Substitutions in a nanobody against ribosomal protein uL22

The target was the bacterial large ribosomal subunit protein uL22.

Target sequence: MVSKALLKYTRTSPKKARVILDLIRGSGVEEAFATLASVKRRHAPIIAKLLKSAVANASEKGHTDTESLYIKEAYASQGPAIKRFRPRAMGRAYPRKRRTSHITLVLEERGL

Starting nanobody, numbered sequentially rather than by an antibody scheme: QWQLVESGGGLVQAGGSLRLSCTASGFTIDTYVMGWYRQTAGNEREWVAFIFFDGFLVYADSVKGRFTISRDNAKNTVYLQMNSLKPEDTAVYYCAAEKYEYSSDGVEVTIYWGQGTPVTVSS

Here is the predicted structure of the unmutated complex.
């Protein structure tokens, strides 16, 4: 049984997301929640919310023993850049680009 | 029309116990991931415990073994039993109901918050 959760257009770079995703890949879901709570990174709460949604999906379907779930895959894909303008002291806007990411978590049951 | 109402907060001595309640109206809790958060002055709201649809429980490390989350679907109510309270547990406690809706493009989340119930643990 596999659960998949995708969060598109996250306002973080794939590199920043991967720092956190690398810490939880392969972990059981309870262990992953603990890891995400202990990491003092700005984007950890977003990934914890996504993990919560993946677990909720599996739990809602009633297909698995949730305690047996682990994170089989955790990756970030590059999303479209969002154009931003930042006001300057002289009132002129200066174009800026902001990176976005698509973050994917795949849960699977451990084999017995 | 829908709301969450917390109760059971107050002042308690260290080592004591409190039981927080959160009653939902306008929706049934059995289709939501229910949880408790807390917030101290000047800090971000942090999660404390969650209960999932199948009864799977997750606790923050700081409360594991001392706090117990539970629900009573007949009363549409979620509880947080807080034992062995410490001054560090002093915070405003918030009930949350989280609904996840799935599509091919991702997950939408709707969060209903309670108004909060203050808990003070004196030494």
């Amino acid at each position: 049984m596999v659960s998949k959760a995708l969060l598109k257009y996250t306002r973080t770079s794939p590199k920043k997301a991967r720092v956190i995703l690398d810490l939880i890949r392969g972990s059981g879901v309870e262990e992953a929640f603990a890891t995400l709570a202990s990491v003092k990174r700005r984007h950890a709460p977003i990934i914890a919310k996504l993990l919560k949604s993946a677990v909720a999906n599996a739990s809602e379907k009633g297909h698995t023993d949730t305690e047996s779930l682990y994170i089989k895959e955790a990756y970030a894909s590059q999303g479209p850049a969002i154009k931003r303008f930042r006001p300057r002291a002289m009132g002129r806007a200066y174009p800026r680009k902001r990176r976005t990411s698509h973050i994917t978590l795949v849960l699977e049951e451990r084999g017995l | 029309q829908w709301q969450l109402v917390e109760s059971g907060g107050g002042l308690v001595q260290a080592g004591g116990s409190l039981r927080l309640s959160c009653t939902a109206s306008g929706f049934t809790i059995d289709t939501y991931v229910m949880g408790w958060y807390r917030q101290t002055a000047g800090n971000e709201r942090e999660w404390v415990a969650f209960i999932f649809f199948d009864g799977f429980l997750v606790y923050a490390d700081s409360v594991k073994g001392r706090f117990t989350i539970s629900r009573d679907n007949a009363k549409n109510t979620v509880y947080l039993q807080m034992n062995s309270l410490k001054p560090e547990d002093t915070a405003v406690y918030y009930c949350a109901a989280e609904k996840y809706e799935y599509s091919s493009d991702g997950v939408e989340v709707t969060i209903y918050w309670g108004q909060g119930t203050p808990v003070t643990v004196s030494s």

Nothing was measured in a laboratory: every structure and outcome was a computed prediction.

The first candidate, Y to Q at position 100 in the nanobody's CDR3, was predicted to weaken binding. Neither it nor the starting design could be placed reliably on the target, so no contacts explained the difference.

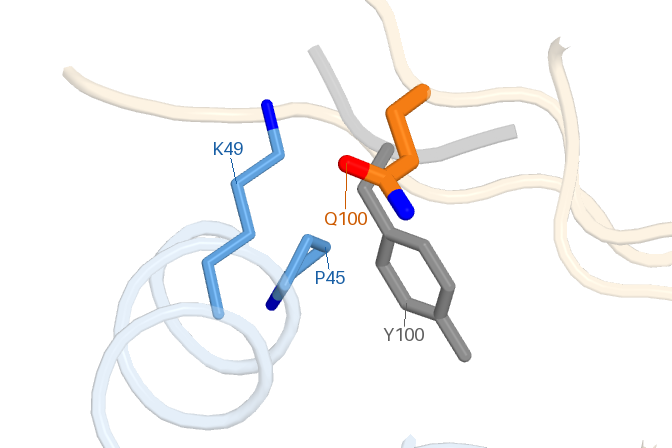
Y to Q at position 100 near target P45 and K49, with the old binder overlaid on the new pose (old side chain gray, new orange, target blue). Here and below, any dashes link polar atoms that lie close in one sampled model; the description keeps to bonds found in a majority of the models.

Two substitutions in CDR2, F to Y at position 52 and D to L at position 54, also weakened predicted binding. The pose stayed uncertain, and neither could be singled out.

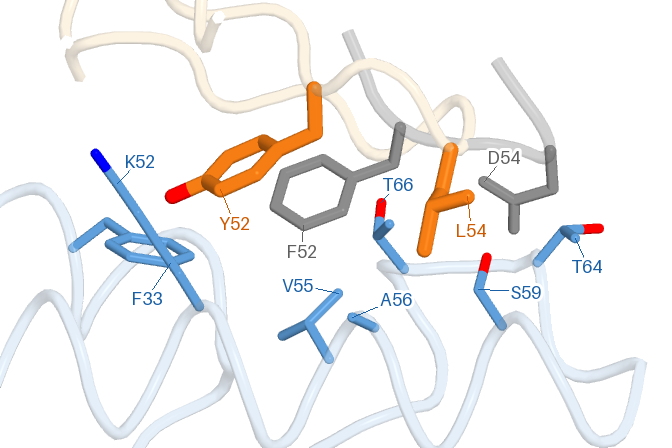
F to Y at position 52 and D to L at position 54, with target F33, K52 and S59.

Pairing F to W at position 52 with Y to V at position 102, in CDR3, was predicted to weaken binding. Again there was no dependable pose to interpret, and the starting design remained the current lead.

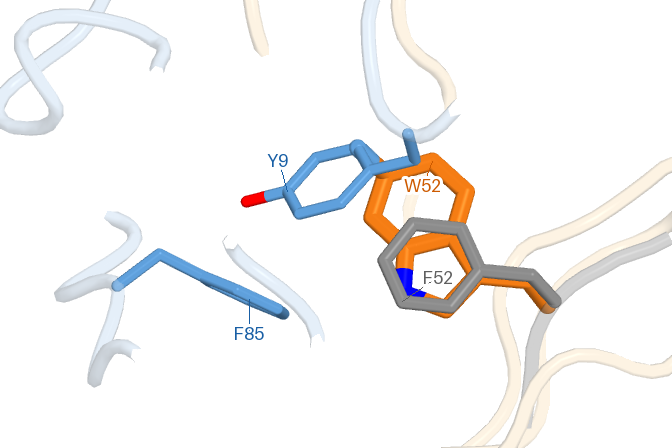
F to W at position 52 near target Y9 and F85, with the old binder overlaid on the new pose.

F to S at position 53, in CDR2, was predicted to strengthen binding, and this candidate became the current lead. The nanobody now took a definite pose, with its S53 making side-chain and backbone hydrogen bonds to S59 on a target helix. A small hydroxyl group probably suited a polar spot where a phenyl ring fitted poorly.

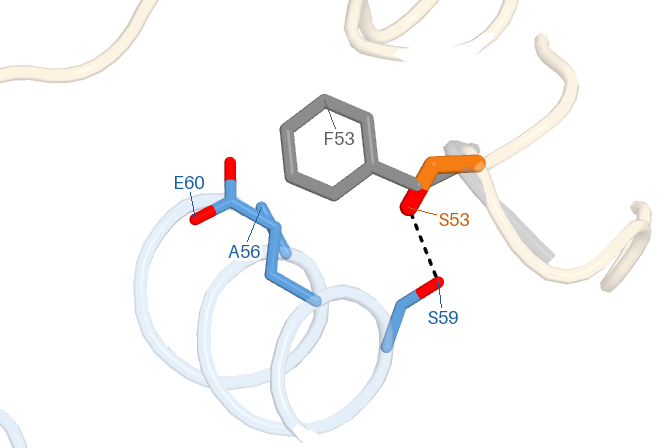
F to S at position 53, with target A56, S59 and E60.

Predicted binding weakened sharply with F to T at position 56, in CDR2. The phenylalanine had rested against target V29, V55, T66 and E67, whereas the variant had no reliable pose. Threonine was probably too short and polar to cover the two valines.

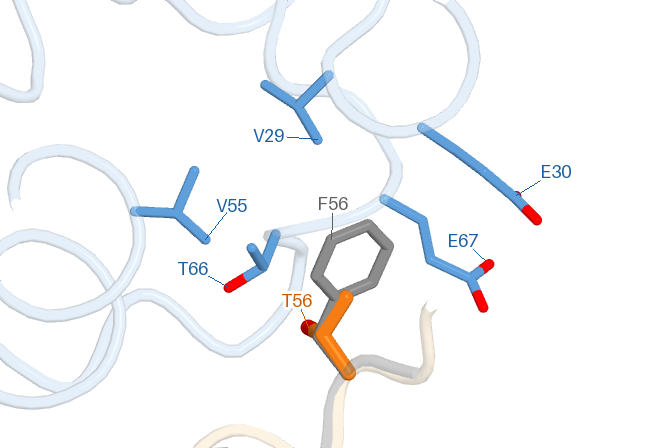
F to T at position 56, overlaid on the earlier pose, with target V29, V55, T66 and E67.

D to N at position 54 and I to E at position 111, in CDR3, were together predicted to strengthen binding, and both were carried forward. The asparagine kept the aspartate's hydrogen bonds to target S59 and T66 and added one to the backbone of target H63. The isoleucine had lacked a steady partner, but the glutamate formed a salt bridge with target K49. Binder V33 also settled against target K52, and binder V107 paired backbone to backbone with L6 on a target strand. The charge pair was a plausible contributor, though neither substitution was tested alone.

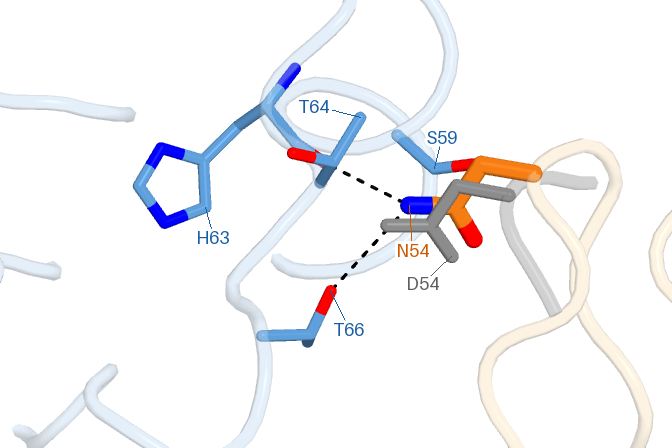
D to N at position 54, with target S59, H63 and T66.

S to V at position 53 was predicted to weaken binding. The serine's hydrogen bond to target S59 gave way to a glancing contact, suggesting that the hydroxyl mattered. Binder Y102 also traded its packing against target A5 for a hydrogen bond to the backbone of target N57.

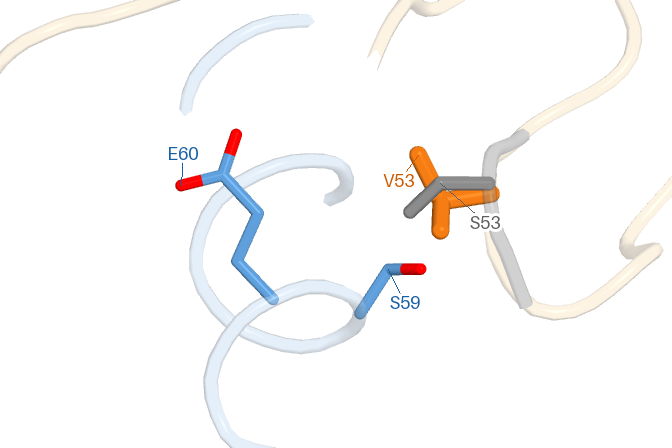
S to V at position 53, with target S59 and E60.

A candidate with V to I at position 33, in CDR1, and F to D at position 50, in CDR2, was predicted to weaken binding greatly. Valine had packed against target K52, while isoleucine only grazed it and target A56. Phenylalanine had lain against target F33 and K52; aspartate offered a salt bridge to the lysine instead. Binder F56 and V58 gained contact with target E30, but binder F52 left target A56, and binder S53 and N54 lost hydrogen bonds to target S59. The new charge pair apparently could not make up for the lost fit.

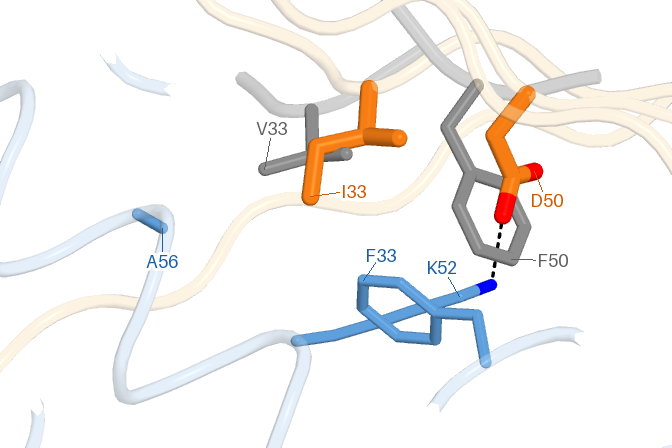
F to D at position 50 and V to I at position 33, with target F33, K52 and A56.

With E to W at position 111, predicted binding was much weaker. Tryptophan leaned on target K49 but could not reproduce the glutamate's salt bridge, which suggested that this site favored charge over bulk. Contacts were also lost between binder F50, N54 and S104 and target F33, T66 and K8, respectively.

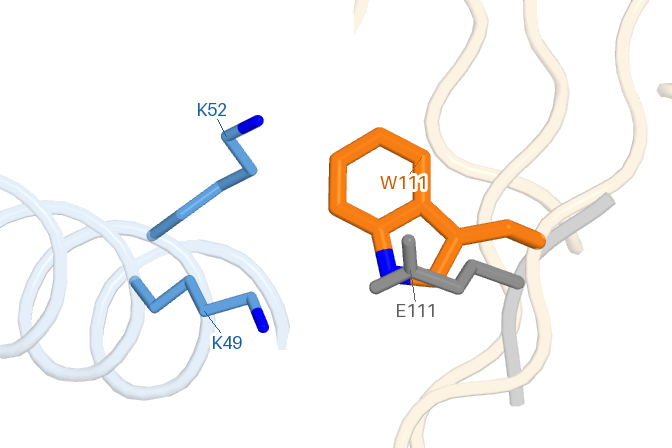
E to W at position 111, with target K49 and K52.

S to G at both position 53 and position 104, the latter in CDR3, was predicted to weaken binding. Binder G53 only brushed target S59, where serine had made a hydrogen bond, and G104 lost the backbone hydrogen bond to target K8. Glycine may also have loosened the loops, though the two effects could not be separated.

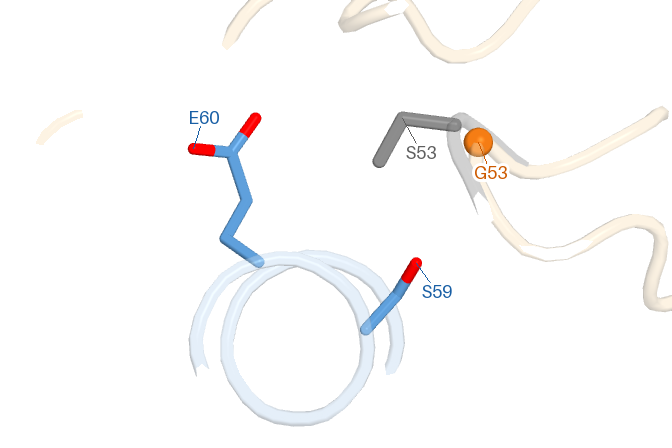
S to G at position 53, with target S59 and E60.

Y to H at position 102 strengthened predicted binding and was kept in the current lead. Like tyrosine, histidine packed against target A5, S53 and N57 and hydrogen-bonded to the backbone of target S53, although it lacked the bond to that serine's side chain. The smaller ring may have fitted more easily between strand and helix, but the contacts alone did not explain the gain.

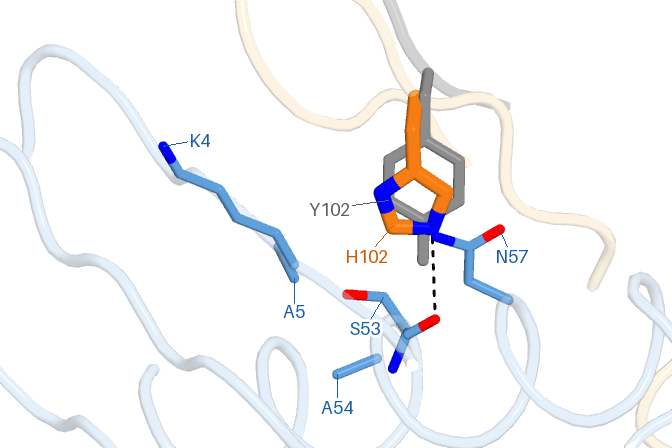
Y to H at position 102, with target A5, S53 and N57.

Combining F to T at position 52 with Y to V at position 100 was predicted to weaken binding severely. The phenylalanine had covered target K52, V55 and A56, and the tyrosine target K49, K52 and S53. No trustworthy pose remained, probably because short, branched side chains could not span this helix face as the rings had.

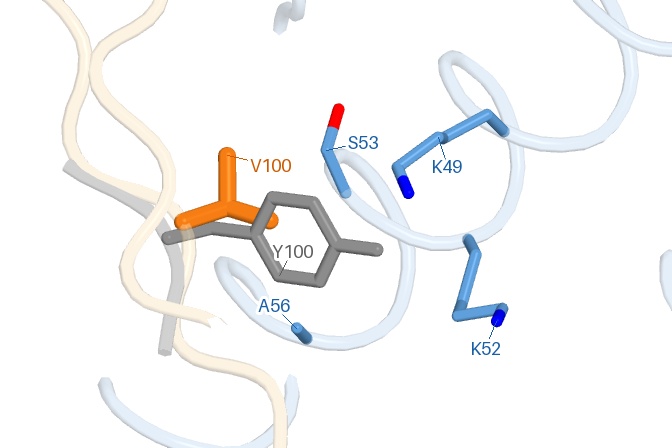
Y to V at position 100, overlaid on the earlier pose, with target K49, K52 and S53.

S to Y at position 53, together with E to Y at position 98 in CDR3, also weakened predicted binding greatly. The serine had hydrogen-bonded to target S59, and the glutamate had formed salt bridges with target K49 and K52. The variant could not be positioned with confidence; crowding at 53, lost charge at 98 or both may have been responsible.

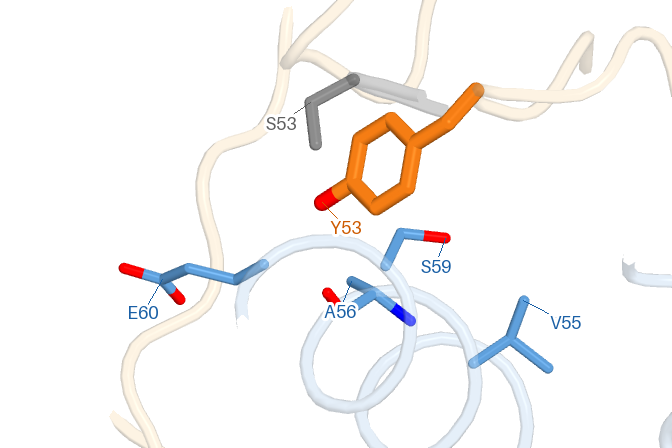
S to Y at position 53, with target A56, S59 and E60.

For F to L at position 50 with F to T at position 52, the prediction was far weaker binding. Leucine still touched target K52 but no longer reached target F33. Threonine left target K52, V55 and A56 and hydrogen-bonded to target S59, while binder S53 lost its own bonds to that residue. CDR2 seemed to have shifted without its two rings, and new contacts by binder N54 and F56 did not compensate.

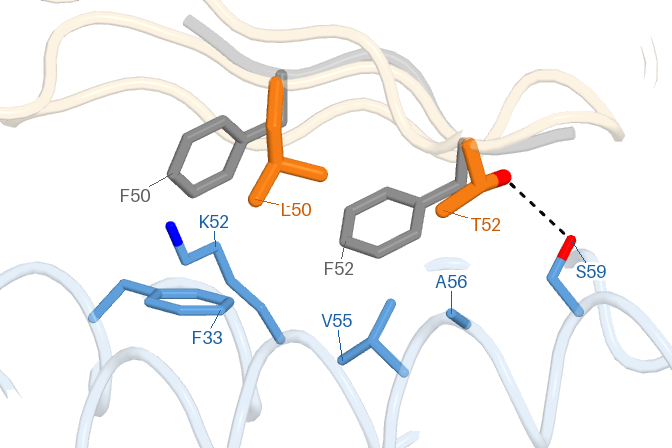
F to T at position 52 and F to L at position 50, with target F33, K52 and S59.

Y to E at position 100 was predicted to weaken binding sharply. Tyrosine had lain along target K49, K52 and S53, whereas glutamate left the pose unresolved. Despite the nearby lysines, the position appeared to need a broad ring more than a negative charge.

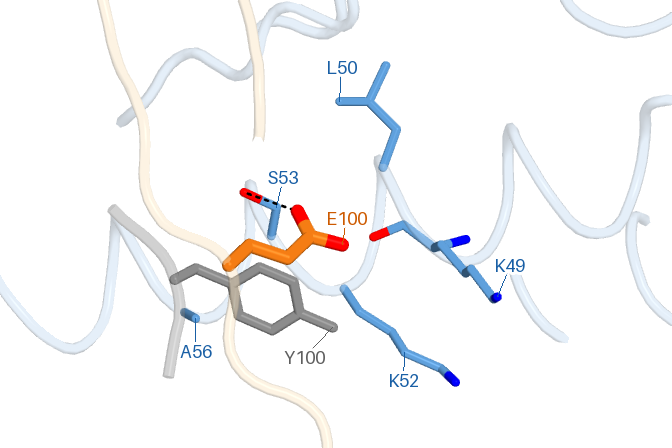
Y to E at position 100, with target K49, K52 and S53.

Y to N at position 100 likewise made predicted binding much weaker. Asparagine touched and hydrogen-bonded to target S53 but gave up the packing against both lysines. Binder E98 also lost its salt bridge to target K49, and binder V33 its contact with target K52, so the ring had probably helped seat its neighbors.

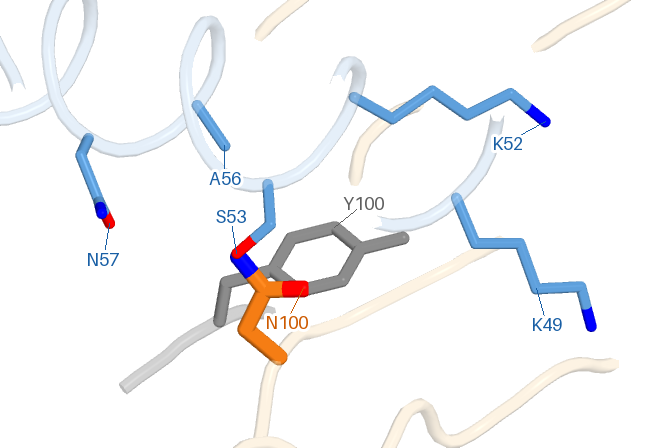
Y to N at position 100, with target K49, K52 and S53.

N to D at position 54 with Y to F at position 100 was predicted to strengthen binding, and both were kept. Aspartate held on to target S59 and hydrogen-bonded to target T66 in place of H63. Phenylalanine packed against target K52, S53 and A56, leaving K49. Binder F52 gained packing against target F33, and binder E98 against target K52. Neither substitution was isolated, but the tyrosine's hydroxyl appeared dispensable.

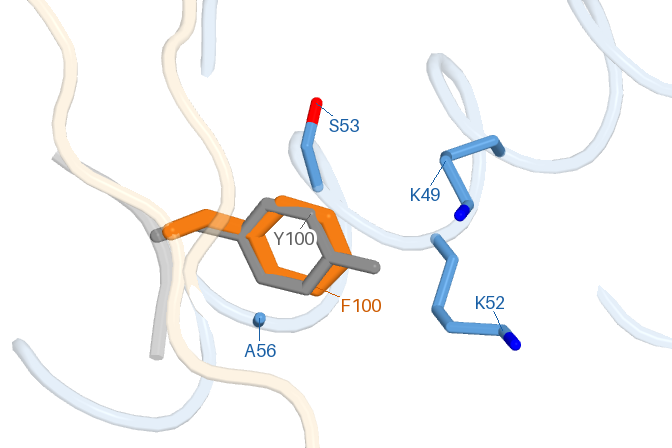
Y to F at position 100, with target K49, K52, S53 and A56.

That candidate was the best of the series, with far stronger predicted binding than the start. It carried S53, F100, H102 and E111, while position 54 had returned to aspartate.

Final sequence: QWQLVESGGGLVQAGGSLRLSCTASGFTIDTYVMGWYRQTAGNEREWVAFIFSDGFLVYADSVKGRFTISRDNAKNTVYLQMNSLKPEDTAVYYCAAEKFEHSSDGVEVTEYWGQGTPVTVSS

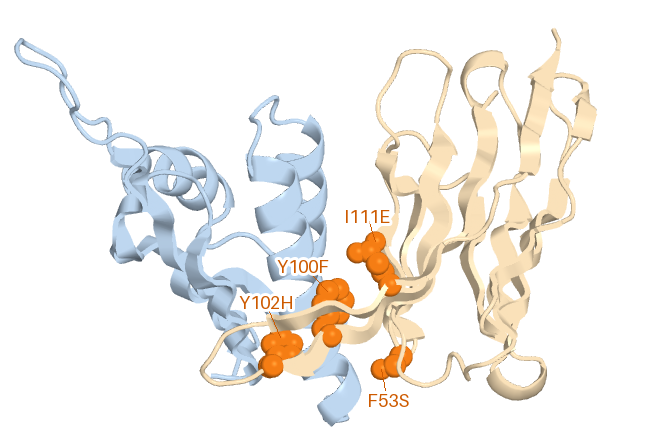
The final complex, with the target pale blue, the binder pale orange and side chains that differ from the start as orange spheres.

Overall, the predictions favored a binder that laid aromatic rings over the target's helices: F50, F52, F56 and F100 together covered target V29, F33, K52, V55 and A56. Around them, binder E98 and E111 supplied negative charge for target K49, with E98 also reaching K52. Binder position 53 did best with a small hydrogen-bonding side chain facing target S59, position 54 accepted aspartate or asparagine, and position 102 preferred histidine to tyrosine. Binder S104 and V107 added backbone hydrogen bonds along the target strand. The predictions disfavored bulk at position 53, a hydrophobic residue in place of E111, and smaller or polar replacements for the core rings, even when these offered a new hydrogen bond or salt bridge. The evidence for positions 50, 52, 54, 98 and 104 came only from paired substitutions and was therefore less certain.